The starting design is a 64-residue minibinder that lays two helices against bacterial ribose 5-phosphate isomerase B. Everything here, from the structures to the verdict on whether a swap helps, hurts or leaves binding alone, is computed rather than measured.

The target: MKISISADTLLGVSSKIPEWVRERGHTVLVHGALALRDNADWVAASVQAALDVAEGRADQAIVCCTTGTGATIAANKIPGVRAALCNDAYTAAGARRWNNANAMGISLRMVSESQMKEMLDAWFQTENDGSQSASLARLDSLDDAMAVRP

The starting binder: DEYDGLTVEELEAKLVEVVAEYREVRARGSDDPAKGQELIERIFDIAGRIKKLKEKLAAARRRQ

Modelled complex:
């Protein structure tokens, strides 16, 4: 697959995630600090990775910031992107299995190297099982339903 | 600068142009992260100017 990866800093696991994704058989696009090799705005970095998914340049995104919360929020502003903040292999698998997430949010403060590798394995080895299809359809229609304005 | 003095409509037209340029740069498949970053920052700059002008216009209407 093609994976778009963004981070606002080079600290923690961020600089190593592209290598670990490539080792798992994927090609990568990089944004923010990973591309500029310096700190970057978390909104601009995360939005670029999310746009790669929404516009078909990537199949999935990994969006990183210190807490992971900002990157996840920013990615979810892009229509067609479903970002989930994940903190371990179980939440990474659940985001795929039940939520059909196409973007993984990462806390650079909280996620260790071993956890990140376990999360990548769980994420790439788990497929959506269809069990939440009705709820996901409601989520997908939300933008249209709430865009009705006078 | 280039955006000073423009109307909301003129800024919105500029935004469409810059978004189209961003998409074109990204579609070429070239690894030019500096250009992509520059264009995304311009998008935010223009969008921010539009928001501020809309707020200023709304405030002026409330005084009338």
């Amino acid at each position: 697959m093609k994976i778009s990866i963004s981070a606002d800093t080079l600290l923690g696991v961020s600089s190593k995630i592209p290598e670990w994704v490539r080792e798992r058989g994927h090609t990568v696009l990089v944004h923010g600090a990973l591309a500029l090799r310096d700190n970057a705005d978390w909104v601009a970095a995360s939005v670029q990775a999310a746009l790669d998914v929404a516009e078909g340049r990537a199949d999935q995104a990994i969006v990183c910031c210190t807490t992971g919360t900002g990157a996840t929020i920013a990615a979810n502003k892009i229509p067609g992107v479903r970002a989930a903040l994940c903190n371990d292999a179980y939440t990474a698998a659940g985001a795929r299995r039940w939520n059909n997430a196409n973007a993984m949010g990462i806390s650079l403060r909280m996620v260790s190297e071993s956890q990140m590798k376990e999360m990548l394995d769980a994420w790439f080895q788990t497929e959506n099982d269809g069990s939440q299809s009705a709820s996901l359809a409601r989520l997908d229609s939300l933008d249209d339903a709430m865009a009705v304005r006078p | 600068d280039e955006y000073d003095g423009l109307t909301v409509e003129e800024l919105e037209a500029k935004l469409v142009e810059v978004v189209a340029e961003y998409r074109e740069v990204r579609a070429r498949g070239s690894d030019d992260p500096a250009k992509g970053q520059e264009l995304i920052e311009r998008i935010f700059d223009i969008a921010g100017r539009i928001k501020k002008l809309k707020e200023k216009l709304a405030a002026a209407r409330r005084r009338q």

From the binder's first helix, Y22 hydrogen-bonds to and rests on target Q48, while R23 forms a salt bridge with target E55. Binder R26 hydrogen-bonds to target H31 and pairs with D52, but also presses against the like-charged R57. From the second helix, P33 sits on target A35, Q37 reaches L36 and Q48, I40 leans on Q48, and F44 covers V43 and A44. Swaps always refer to binder positions, and each candidate is built on the current lead, initially this design.

We begin with Y to W at position 22 and I to P at position 40. Scoring the pair suggests far poorer binding. Both original residues touch target Q48, and without them no reliable pose emerges. Proline disrupts helices and tryptophan lacks tyrosine's hydroxyl, so either could be responsible.

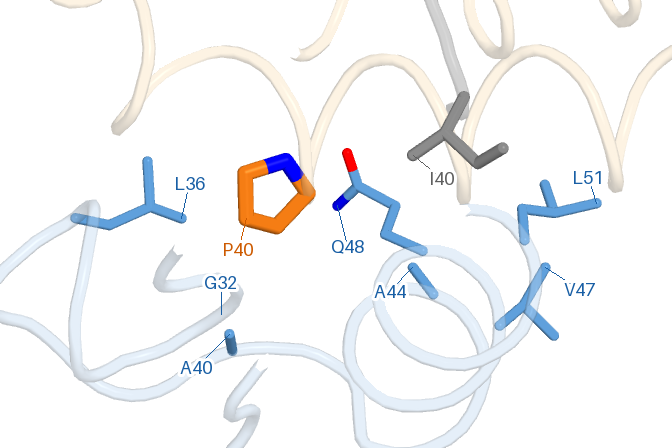
I to P at position 40, overlaid on the earlier pose near target A44, V47 and Q48, with the old side chain gray, the new one orange and target residues blue. Throughout, dashed lines are the polar contacts of just the one model drawn; the description keeps to bonds found in a majority of the models.

With R to L at position 23, the binder plausibly binds worse, according to the prediction. Leucine cannot reproduce arginine's salt bridge to target E55, but the variant's placement is too uncertain to show whether that is the cause.

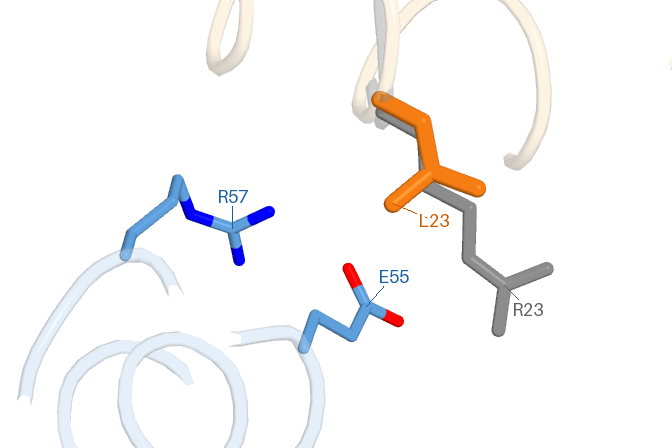
R to L at position 23, overlaid on the earlier pose beside target E55 and R57.

Next to the current lead, a candidate with P to Q at position 33 and I to L at position 40 is predicted to bind far worse. The old residues rest on target A35 and Q48, and the new ones yield no trustworthy pose. Either proline's rigidity or isoleucine's branching near the backbone might be missed.

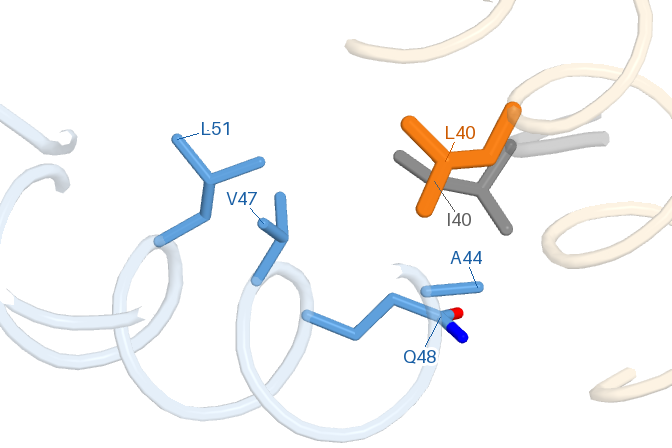
I to L at position 40, near target A44, V47, Q48 and L51.

Scoring R to S at position 26 with F to D at position 44 points to much weaker binding. The model cannot place this variant with confidence. Serine is probably too short for arginine's partners, target H31 and D52, while aspartate brings a charge to the position that covered nonpolar V43 and A44.

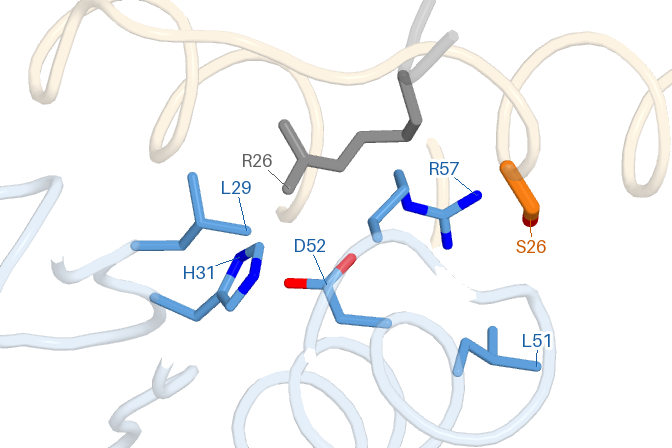
R to S at position 26, overlaid on the earlier pose near target H31, D52 and R57.

With R to Q at position 23 and I to A at position 40 in place, predicted binding falls sharply. The docking is again unresolved. One swap removes the charge facing target E55 and the other shrinks the side chain against Q48, and their effects cannot be separated.

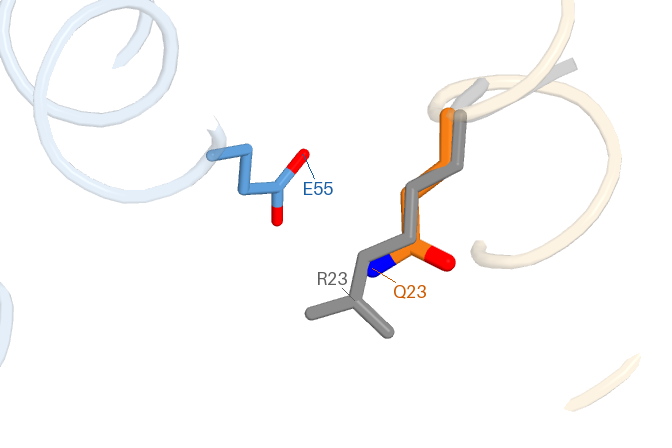
R to Q at position 23, overlaid on the earlier pose beside target E55.

Against the current lead, the variant with Q to N at position 37 is expected to bind better, and it takes over. Asparagine keeps glutamine's contact with target L36 and its hydrogen bond to Q48, although binder Y22 loses its own bond to Q48. The shorter amide may fit with less freedom to give up, but the contacts alone do not explain the gain.

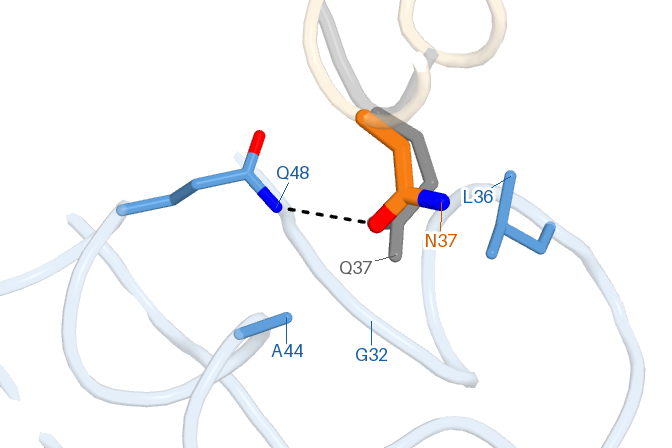
Q to N at position 37, among target G32, L36, A44 and Q48.

Scoring R to A at position 23 with I to V at position 40 suggests far poorer binding. Valine still meets target A44 and Q48, as isoleucine does in the lead, but alanine has no lasting contact with the target. Binder R26 switches its salt bridge from D52 to the vacated E55, and both it and Y22 pick up target L51. That rearrangement evidently does not compensate.

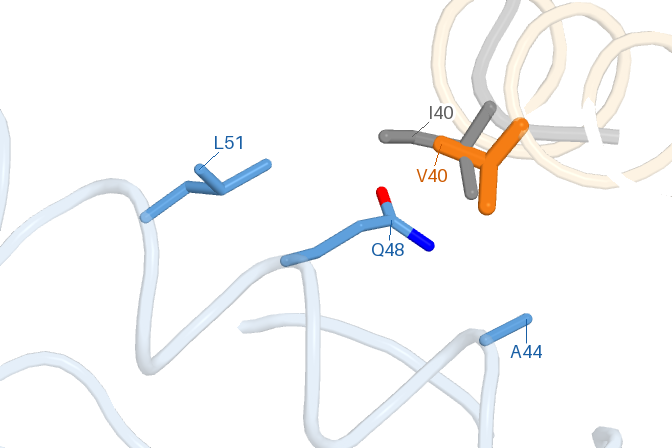
I to V at position 40, near target A44, Q48 and L51.

Given P to M at position 33 and E to N at position 41, the binder is likely to bind worse in the model. Methionine still lies on target A35, and asparagine removes a negative charge near target D41, though it only grazes A44. Binder N37 also slips off target L36. Any relief from repulsion appears to be outweighed.

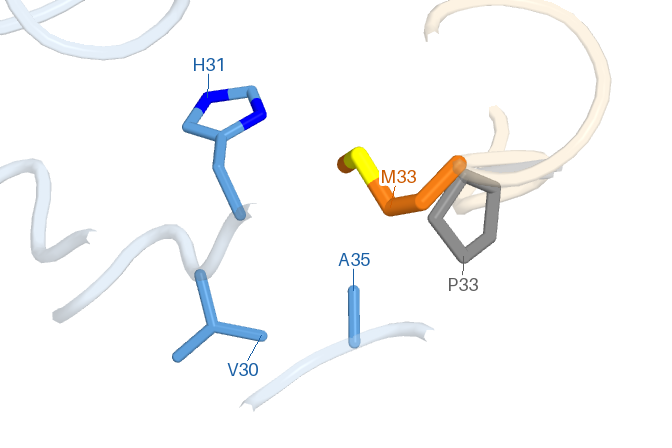
P to M at position 33, near target V30, H31 and A35.

Compared with the current lead, a candidate carrying V to K at position 19 and S to N at position 30 has better predicted binding, and both swaps stay. Position 19 makes no consistent target contact either way. In the binder's loop, N30 hydrogen-bonds to the backbone of target V30, where serine had no regular partner. That bond is a possible explanation, though neither swap is tested alone.

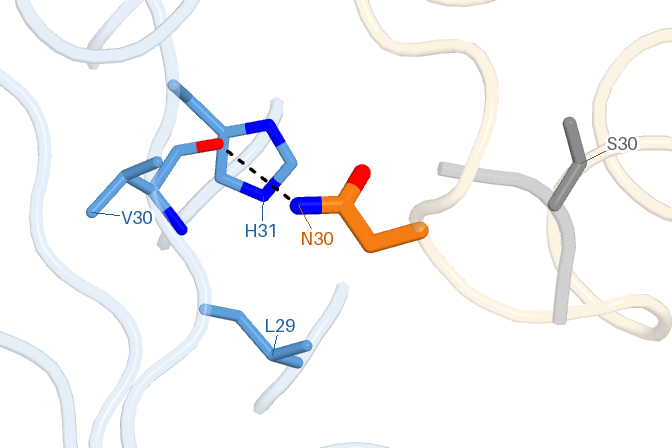
S to N at position 30 near target L29, V30 and H31, with the old binder overlaid on the new pose.

Scoring N to Q at position 37 with E to V at position 41 indicates poorer binding. Glutamine keeps the same partners, target L36 and Q48, and binder Y22 regains its hold on Q48. Valine removes the repulsion with target D41 but hardly reaches A44. The decline is consistent with the earlier preference for asparagine at 37, though valine may contribute.

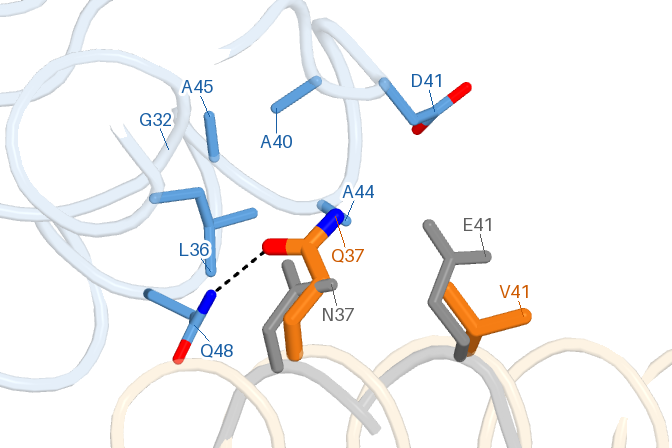
N to Q at position 37 and E to V at position 41, near target L36, D41, A44 and Q48.

Once R to Y at position 23 and I to E at position 40 are in place, the binder is expected to bind far worse. No dependable pose is found. Tyrosine gives up the salt bridge to target E55, and glutamate puts a charge where isoleucine nestled against A44 and Q48, which is probably costly to bury.

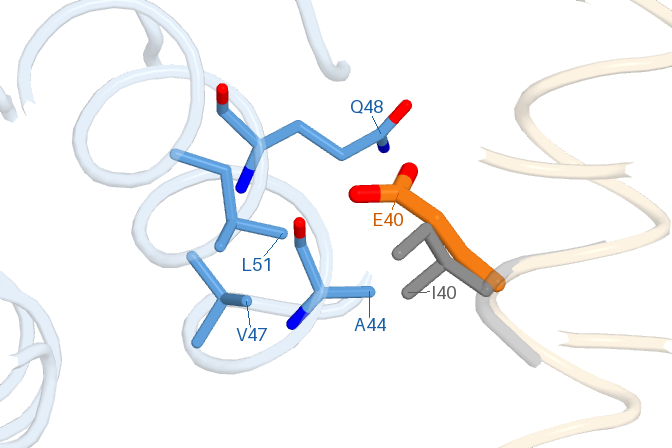
I to E at position 40, overlaid on the earlier pose near target A44, V47, Q48 and L51.

Beside the current lead, the variant with G to A at position 36 and E to F at position 41 is predicted to bind better, making it the new lead. Phenylalanine replaces a repulsive charge with a ring that lies across target D41 and A44. Alanine, like glycine, only brushes Q48, but may steady the helix. Binder Y22 settles back onto Q48, while N30 loses its backbone bond and N37 leaves L36. Both swaps could be helping.

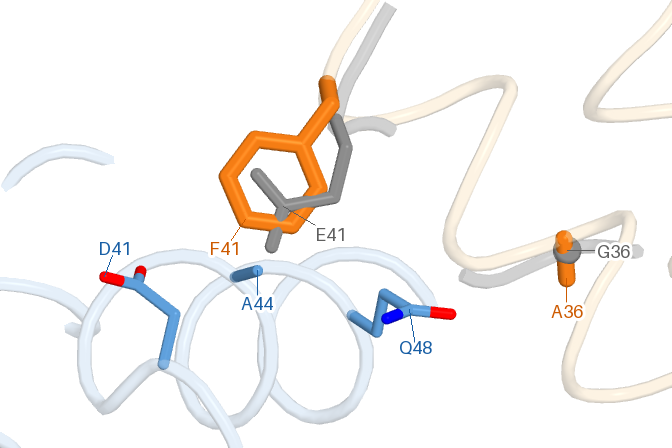
G to A at position 36 and E to F at position 41, near target D41, A44 and Q48.

Scoring R to V at position 23 suggests roughly unchanged binding, so the lead keeps its arginine. Valine makes only glancing contact with target E55, which means the salt bridge appears dispensable in this design. The contacts do not reveal why valine is tolerated here when leucine fared worse in the starting design.

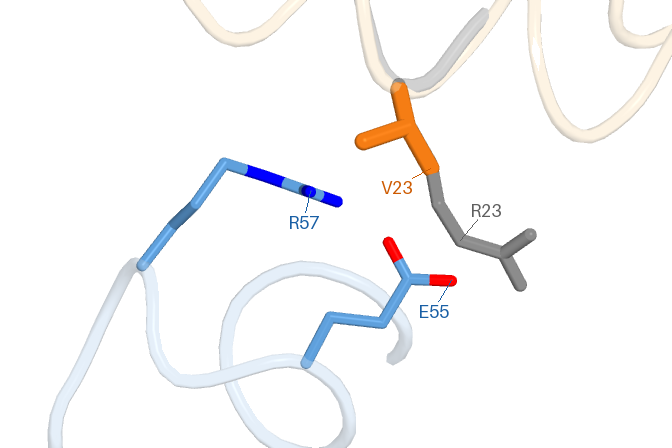
R to V at position 23, beside target E55 and R57.

With R to L at position 26 and A to V at position 34, the binder plausibly binds better by the model's estimate, and this becomes the lead. Leucine gives up the polar links to target H31 and D52 but stays against R57 without the charge repulsion, which may be a worthwhile trade. Valine, like alanine, just skims target L36. Binder Y22 takes over the hydrogen bond to Q48 from N37, which returns to L36.

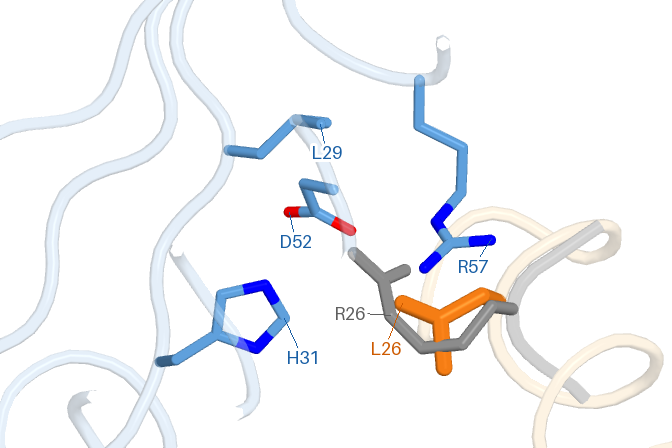
R to L at position 26, among target L29, H31, D52 and R57.

Relative to the current lead, a candidate with P to D at position 33 and V to A at position 34 has far weaker computed binding. The local contacts look much the same, but binder Y22 loses its hydrogen bond to target Q48 and R23 no longer lies against E55. Aspartate may be a poor substitute for a rigid, nonpolar ring beside target A35, although the loss of valine could also matter.

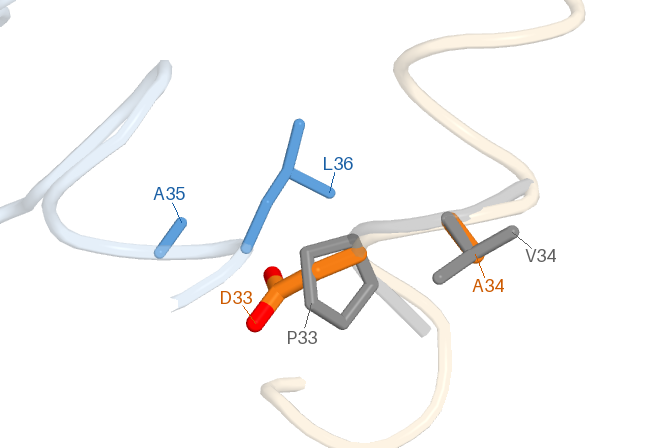
P to D at position 33 and V to A at position 34, near target A35 and L36.

Scoring F to D at position 41 with R to A at position 42 points to weaker binding. Position 42 has no persistent target contact before or after. The binder's new aspartate scarcely meets target A44 and gives up the ring's contact with target D41, so lost packing is the more visible explanation.

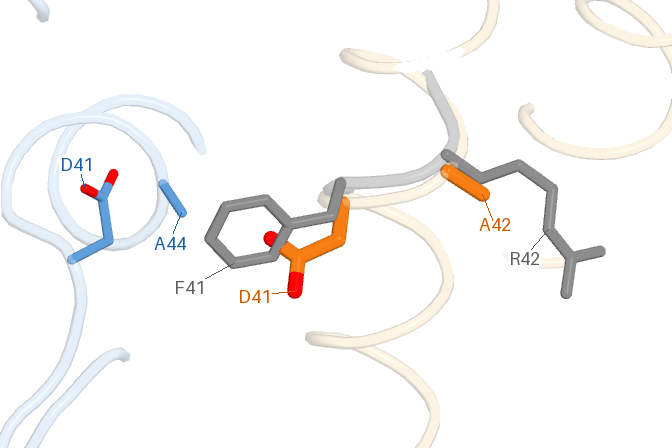
F to D at position 41 and R to A at position 42, with target D41 and A44.

With I to V at position 40 alone, the binder is expected to bind about the same, and isoleucine stays. Valine preserves the contacts with target A44 and Q48, while the hydrogen bond to Q48 passes from binder Y22 to N37. This casts suspicion on alanine at 23 in the earlier pairing with this swap, though the surrounding design has since changed.

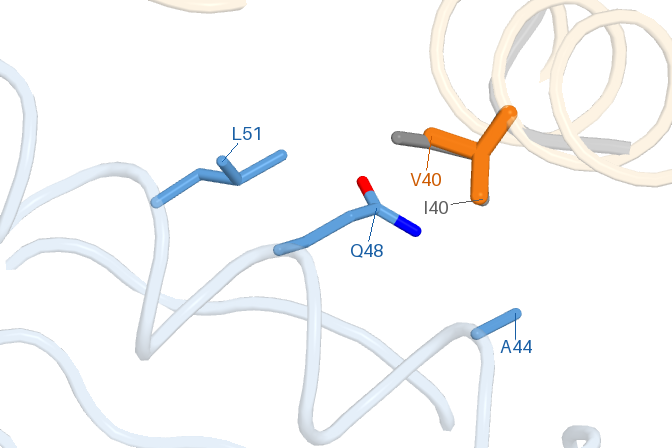
I to V at position 40, beside target A44, Q48 and L51.

Next to the current lead, the variant with P to D at position 33 and N to F at position 37 is predicted to bind far worse. Phenylalanine spreads beyond target L36 onto A40, A44, A45 and Q48, but binder Y22 stops resting on Q48. Aspartate still touches A35 and is again a suspect. A broader contact surface does not guarantee a better prediction.

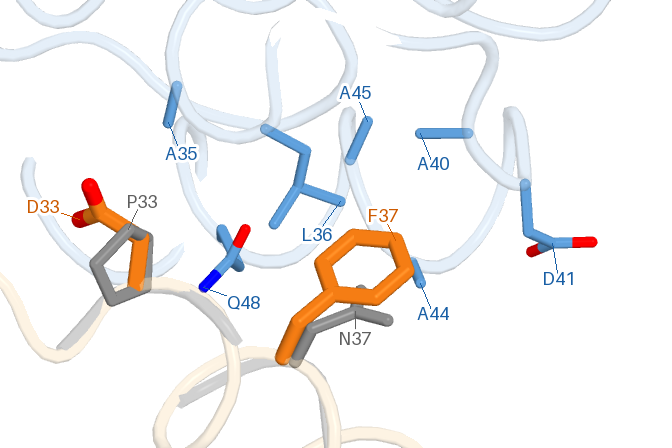
P to D at position 33 and N to F at position 37, near target A35, L36, A44 and Q48.

The best design overall carries K19, L26, N30, V34, A36, N37 and F41. Its modelled interface is confident, and it is predicted to bind far better than the start.

Its sequence: DEYDGLTVEELEAKLVEVKAEYREVLARGNDDPVKANELIFRIFDIAGRIKKLKEKLAAARRRQ

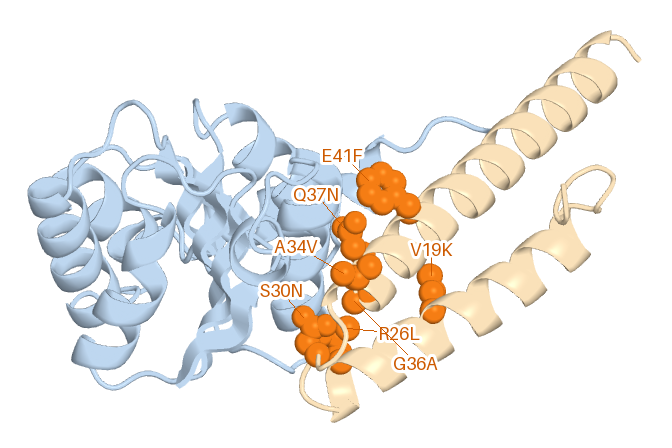
The whole final complex, with the target pale blue, the binder pale orange and side chains that differ from the start as orange spheres.

For this target, the predictions favor nonpolar coverage of the helix bearing V43, A44, V47 and Q48. The binder supplies it with isoleucine or valine at 40 and phenylalanines at 41 and 44. Target Q48 takes a hydrogen bond from binder Y22 or N37, and at 37 the shorter amide is preferred over glutamine. Around the edges, the favored design has proline at 33 against target A35 and uncharged leucine at 26 against R57. Arginine at 23 pairs with target E55, though valine scores about as well.

The predictions argue against acidic residues at binder positions 33, 40, 41 and 44, against proline within the second helix at 40, and against replacing P33. Those warnings all come from paired swaps, so they are best read as tendencies.